The target is a thioredoxin-like fold domain-containing protein from a Chloroflexota bacterium, and the sequence shown may be one domain of it. The thioredoxin-like fold is a compact arrangement of sheet and helices found in many proteins, a good number of them redox enzymes.

Target sequence: MPLLRDADRQGLRQQLEKLTTPVKLVFFTQALDCEYCGLTKQVLEEITSLTDKVQLQEYNFQVDKQAVFDYKIARVPAIAVVRMESPKLLITGSEKPVERDYGIRYYGVPAGFEFAALISDIMDVSSGDSGLSAQTKSILKQLQEPLHLQVFSTPT

The binder is a nanobody, a single antibody domain that reaches its target mainly through three loops, CDR1 to CDR3. Its residues are numbered straight along the chain, not by an antibody scheme.

Starting binder sequence: QVQLQESGGGLVQPGGSLRLSCAASGFTVDYVNMRWYRQAPGEEREFVAFIMGWLDLANYADSVKGRFTISRDNGKNTLYLQMNSLKPEDTAVYFCVADLAPMLESWGQGTQVTVSS

Predicted complex (target, then binder):
């Protein structure tokens, strides 16, 4: 059951067709004690269904401790937005894509203004022409924690 | 200029229904996280309902689950709260709230709902 409306999917597809260099969404999840992990996965799967240029890599926060450490993940659900660059060829072998990580992280469900920000970050990361700007956005997002989760969790 | 204008409040008997509207300008309701809050006299503001921008998924306070429905009409740029099976405890001023950006909320002026026989 799609989360996005058909018109929005068509608009996003057109926007994402402009991607040049592939982007990987590195998603961290867990089966227990993660209310929004399932919903976040659905959002990311809908985005990746719109283009070949956005890939989804899933890790388990409790099992994949090396990835949690390498990507500096603090909690779940989490999304890291990384650029997948073509390696420079060195003679004698096949080359794997090189990840470029500008430090962009999302925690919680990317809805509302955070969804628009995620799409913008995917476009910016693909272009690579604002690497300093991407680092600046990452710092600001880390200071802003997912506001929609804070809105739901009001004990009164 | 962002504006939120609630309407549709009034006096209703217990068990009745009302539909609140929140007409928005300065932004598109479809893509913004939006909420309803309420405040009874002498009480703090209480969360009622939430709808996610882009995703159209909703959550509700336990006290209103199954009775209230939050929705949007993108053609009219309007947020709704359908309130069924109203109880005297639902009596309050109801506020529409838009989460426009980090640390930036916009609140309507509120509309009075009174449930009394």

Nothing here has been measured: the structures and the effects on binding are all computed.

The site on the target is mostly greasy, with a charged edge. Helices supply D8, L12, L39, V43, F113, F115 and A116; loops supply L3, L4, R5, Y36, V109, A111, G112 and L147. In the starting model, binder D30 and Y31 (CDR1) meet the charged edge at target R5 and D8. Binder N33 (CDR1) lies against target A111 and hydrogen-bonds through its side chain to the backbone of G112. From CDR2, M52, W54, L55 and L57 cover the greasy surface, while G53 pairs backbone to backbone with G112. From CDR3, P102 rests on target F113. This starting binder is the first working design.

A colleague thinks that, in the first trial, the N33->I/F50->G variant binds the target more poorly than the working design. Is that so?

Prediction: Yes, and by a wide margin; the working design stays unchanged. Before the change, N33 touches target A111 and bonds to the backbone of G112, while F50 lies on target V151 and F152. With both replacements the model settles on no reliable bound arrangement, so new contacts cannot be read. Isoleucine cannot make the side-chain hydrogen bond and glycine has no side chain to cover a greasy surface, which may explain the loss, though the two effects are not separated.

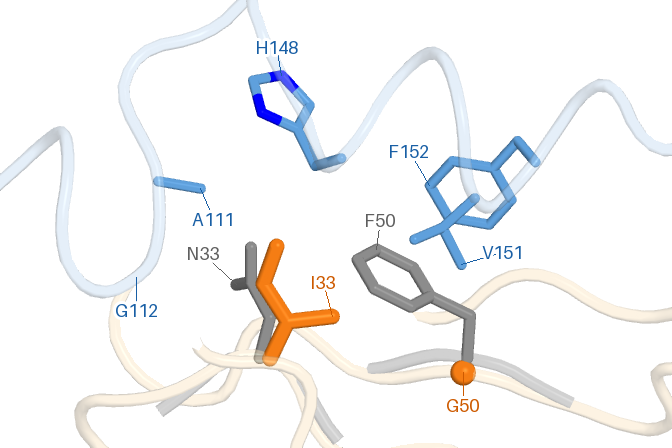
N33->I/F50->G laid onto the earlier pose, with old side chains in gray, new ones in orange and target A111, G112, H148, V151 and F152 in blue. Here and below, any dashes link polar atoms that lie close in one sampled model; some don't hold up in repeat predictions, and the text doesn't count them.

The next trial turns to CDR3. Is the P102->N variant expected to keep, gain or lose binding to the target?

Prediction: Likely to lose binding, so P102 stays. The proline rests on target F113; the asparagine holds no steady contact with the target, and the whole binder shifts in its modelled pose. A plausible reason is that a polar amide suits an aromatic, greasy neighbour less well than proline does.

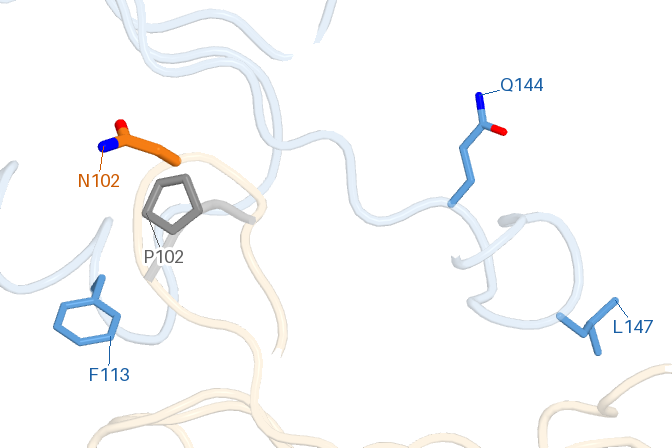
P102->N, shown with target F113, Q144 and L147.

How does D30->W/F50->M affect the bound state?

Prediction: The bound state is stabilised, and both replacements enter the working design. D30 makes a salt bridge with target R5. W30 still lies against R5 and adds a hydrogen bond to target D8. At position 50, the contact moves from target V151 and F152 to P155. The backbone of D56 also gains a hydrogen bond with the backbone of target L3. Tryptophan offers a broad aromatic face as well as a polar NH, which may suit this mixed edge, but the trial cannot divide the credit between positions 30 and 50.

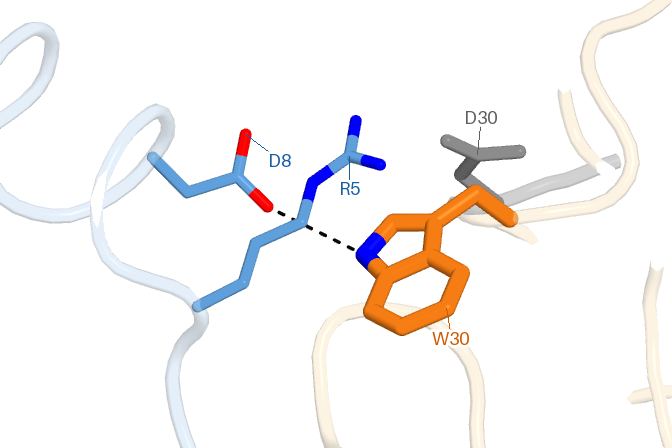
D30->W, shown with target R5 and D8.

Now rank N33->Q against the working design, which carries W30 and M50: which binds the target more strongly?

Prediction: The working design, by far, so N33 remains. Glutamine carries the same amide group on a longer side chain, yet it only grazes target G112, and both the hydrogen bond to that residue's backbone and the contact with A111 disappear. The pose shifts, and a new contact between binder L57 and target L3 does not make up for it. The extra length is the likely problem, since the chemistry is otherwise alike.

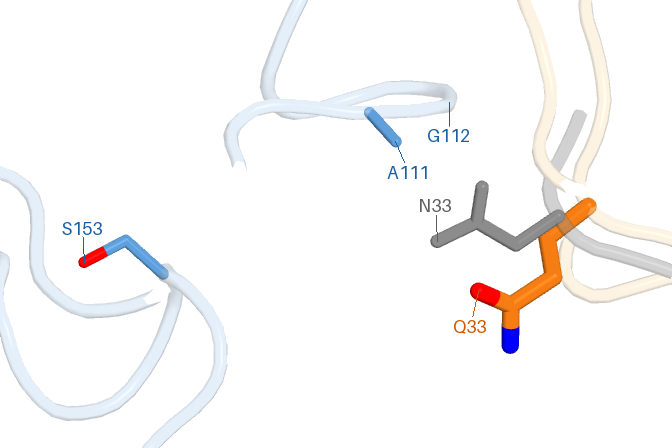
N33->Q, shown with target A111, G112 and S153.

Is it true, as a colleague suspects, that N33->L/L57->N binds more poorly than the working design?

Prediction: Yes, far more poorly, and neither replacement is kept. N33 loses its polar side chain, and L57, which lies on target L39, gives way to a polar one. No trustworthy bound pose emerges. One inference is that each replacement puts the wrong polarity in its place, but the trial does not show which does more harm.

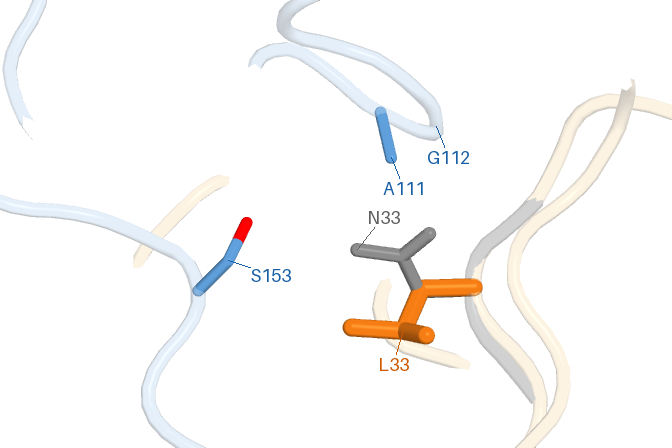
N33->L laid onto the earlier pose, shown with target A111, G112 and S153.

Would W30->D/L100->P, which restores the original residue at position 30, keep, gain or lose binding?

Prediction: Likely to lose binding, so W30 and L100 stay. D30 regains its salt bridge with target R5 but gives up the hydrogen bond to D8. At position 100, leucine and proline alike merely brush target F113, while P102 picks up a contact with target Q142. The salt bridge does not seem to replace what tryptophan offers, although a contribution from L100->P cannot be excluded.

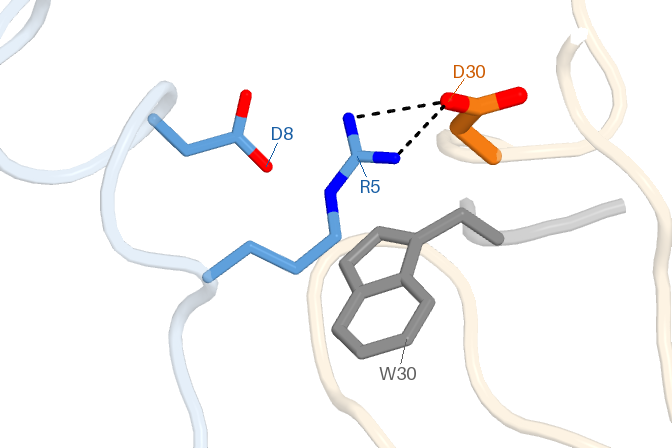
W30->D, shown with target R5 and D8.

What is the impact of Y31->L/L100->Y on the bound state?

Prediction: The bound state is strongly destabilised, and the working design is unchanged. Y31 lies against target D8 and hydrogen-bonds to both R5 and D8; L100 has only a glancing contact with F113. The variant yields no dependable pose. Leucine has no hydroxyl and cannot form side-chain hydrogen bonds, a likely part of the loss, with the share due to Y100 unknown.

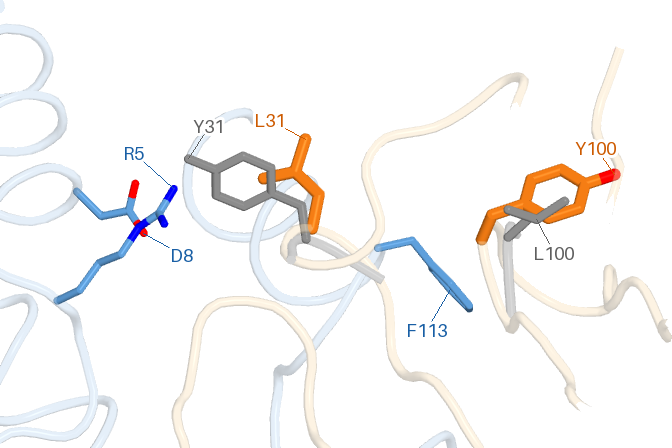
Y31->L/L100->Y laid onto the earlier pose, shown with target R5, D8 and F113.

Rank Y31->F/D56->G against the working design: which is the stronger binder?

Prediction: The working design is much the stronger, so Y31 and D56 are retained. Phenylalanine keeps the aromatic ring of Y31 but drops its hydroxyl, and with it the means to hydrogen-bond to target R5 and D8. D56 uses its backbone, not its side chain, to bond with target L3, though glycine can make that backbone more flexible. The model finds no convincing pose, and the two effects remain entangled.

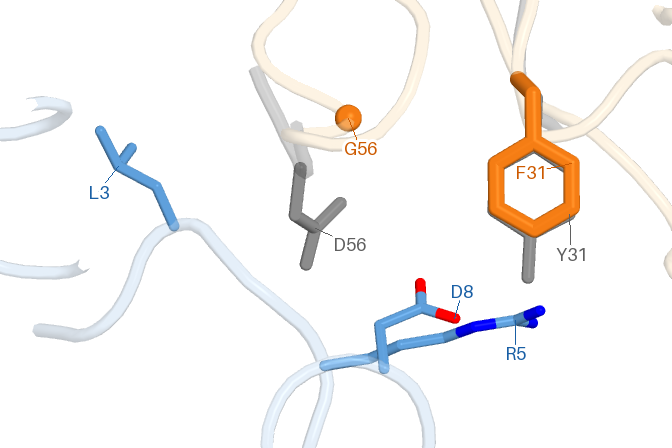
Y31->F/D56->G laid onto the earlier pose, shown with target L3, R5 and D8.

A colleague expects W30->F to bind more poorly than the working design. Do you agree?

Prediction: Yes, it binds less well, and W30 stays. F30 still lies against target R5 but lacks the hydrogen bond to D8, and binder W54 loses its contact with target L12. This single replacement suggests that an aromatic ring alone is not enough here; the polar NH of tryptophan probably matters too.

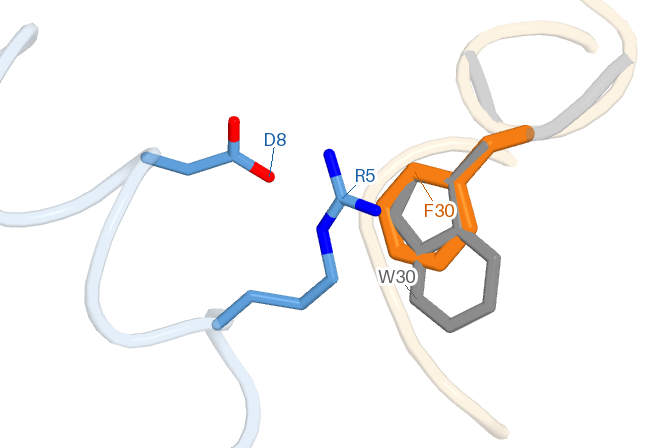
W30->F, with the old binder laid onto the new pose and target R5 and D8 shown.

Is W30->E/W54->I likely to keep, gain or lose binding?

Prediction: Likely to lose a great deal of binding, so both tryptophans remain. W30 serves target R5 and D8, while W54 spans D8, L12, G112 and F115. No pose can be relied on once both are replaced. Glutamate brings a negative charge near the like-charged D8, and isoleucine is smaller than tryptophan; either could contribute to the loss.

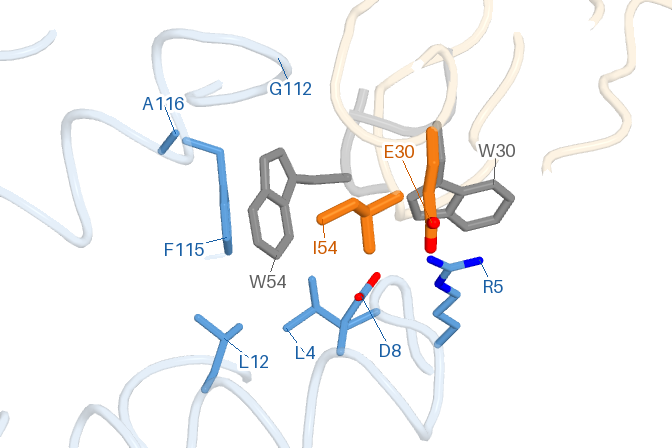
W30->E/W54->I laid onto the earlier pose, shown with target L4, R5, D8, L12, G112, F115 and A116.

How would you describe the effect of L55->N on the bound state?

Prediction: The bound state is strongly destabilised, and L55 stays. The leucine lies on target V43 and A111; the asparagine just skims L3 and A111. The pose shifts as well. W54 gains a contact with target L4 and a side-chain hydrogen bond to the backbone of G112, but loses L12, and the backbone bond between D56 and L3 breaks. A polar side chain on a greasy patch is the likeliest cause.

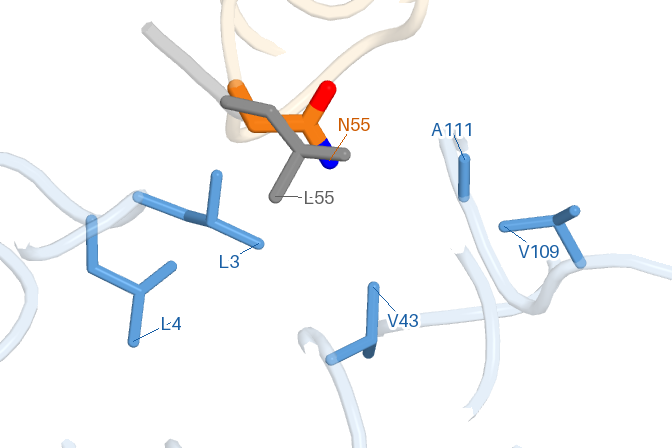
L55->N, shown with target L3, L4, V43, V109 and A111.

Which binds the target more strongly, G53->V or the working design?

Prediction: The working design, by a large margin, so G53 is kept. G53 joins its backbone to that of target G112. The variant has no reliable pose, so the fate of that bond is unknown. Since glycine has no side chain, the added bulk of valine may be what the site cannot take.

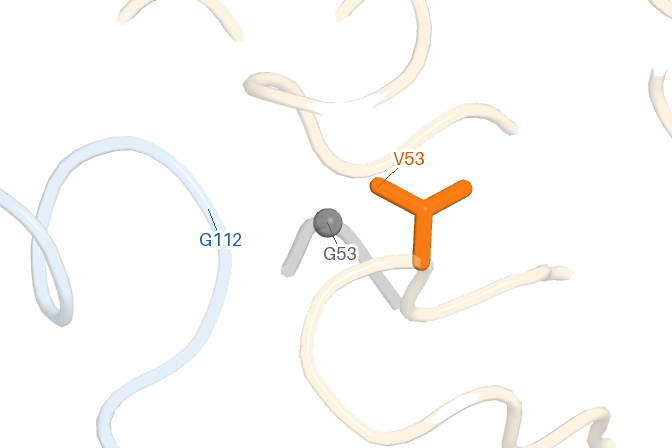
G53->V laid onto the earlier pose, shown with target G112.

Is a colleague right that G53->D/L55->Q binds more poorly than the working design?

Prediction: Yes, much more poorly, and neither replacement is carried forward. The first puts a charged side chain where G53 has none, beside target G112; the second puts a polar one where L55 covers V43 and A111. Again the model offers no firm pose. Bulk and polarity may both count against the pair, but their shares cannot be told apart.

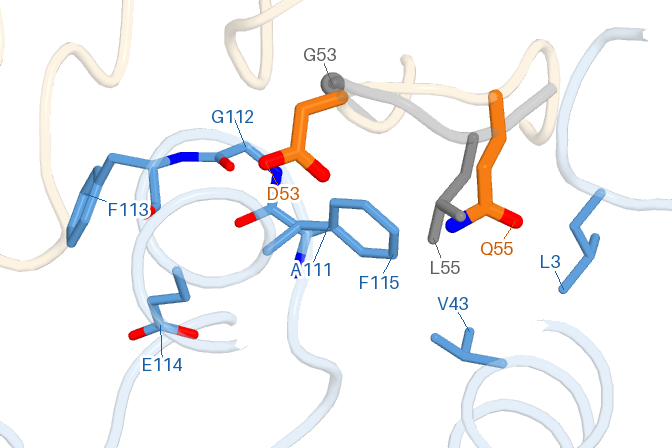
G53->D/L55->Q laid onto the earlier pose, shown with target L3, V43, A111, G112, F113, E114 and F115.

Should L57->V keep, gain or lose binding to the target?

Prediction: Likely to gain binding, so V57 joins W30 and M50 in the working design. Like the leucine, the valine lies on target L39. Nearby, L55 adds a contact with target L3, while the backbone bond between D56 and L3 is lost. The smaller side chain may fit better, but these mixed contacts do not fully explain the gain.

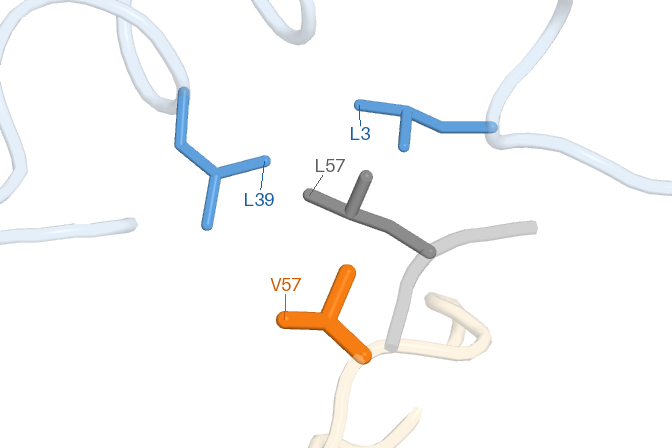
L57->V, shown with target L3 and L39.

How does W54->M change the bound state of this updated design?

Prediction: The bound state is strongly destabilised, and W54 stays. Tryptophan touches target D8, L12, G112 and F115; methionine keeps only D8 and F115, and the pose shifts. Methionine is greasy too, so the loss more likely reflects the missing size and aromatic surface.

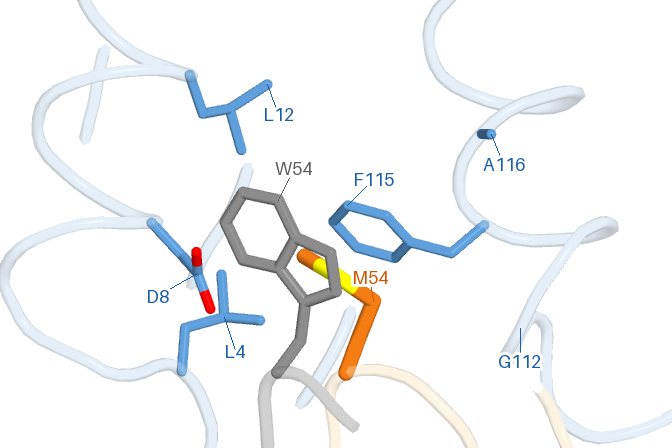
W54->M, shown with target L4, D8, L12, G112, F115 and A116.

The best design overall is therefore the starting binder with D30->W/F50->M/L57->V, and it is predicted to bind far more strongly than the start.

Final binder sequence: QVQLQESGGGLVQPGGSLRLSCAASGFTVWYVNMRWYRQAPGEEREFVAMIMGWLDVANYADSVKGRFTISRDNGKNTLYLQMNSLKPEDTAVYFCVADLAPMLESWGQGTQVTVSS

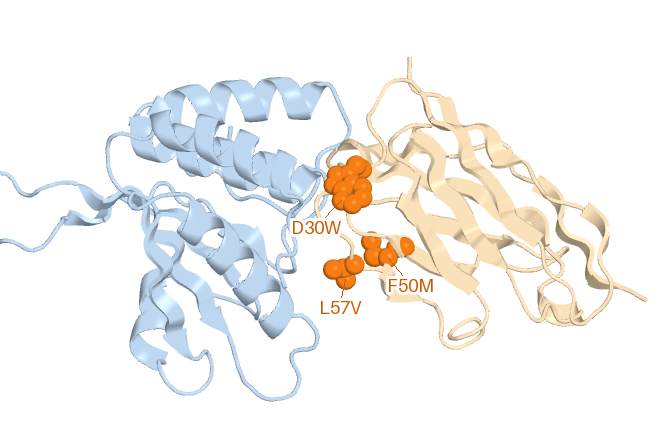
The whole final complex, with the target in pale blue, the binder in pale orange and the side chains that differ from the start as orange spheres.

What does this target want from a binder? At its charged edge, the predictions favor tryptophan at position 30, which meets R5 and D8 together; phenylalanine alone there does worse, and the acidic residues fare no better in the combinations tried. Tyrosine at 31 looks valuable for its hydrogen bonds to the same pair, though its replacements were only tested alongside others.

At the centre, position 33 favors asparagine, short and polar, to reach the backbone of G112. Glutamine fails by itself, while isoleucine and leucine fail in pairs. Position 53 favors glycine: valine alone is costly, and aspartate fares badly in a pair.

Over the greasy surface, position 54 calls for the broad ring of tryptophan and position 55 for leucine, with polar side chains at 55 best avoided. Position 57 favors a compact greasy residue, valine over leucine, against L39. Proline at 102 suits F113 better than asparagine does.

Some questions stay open. Methionine at 50 was only tested together with tryptophan at 30, so its own worth is unknown, and the changes at 100 and 56 were never isolated. The backbone bond from D56 to L3 seems dispensable, since the best design lacks it.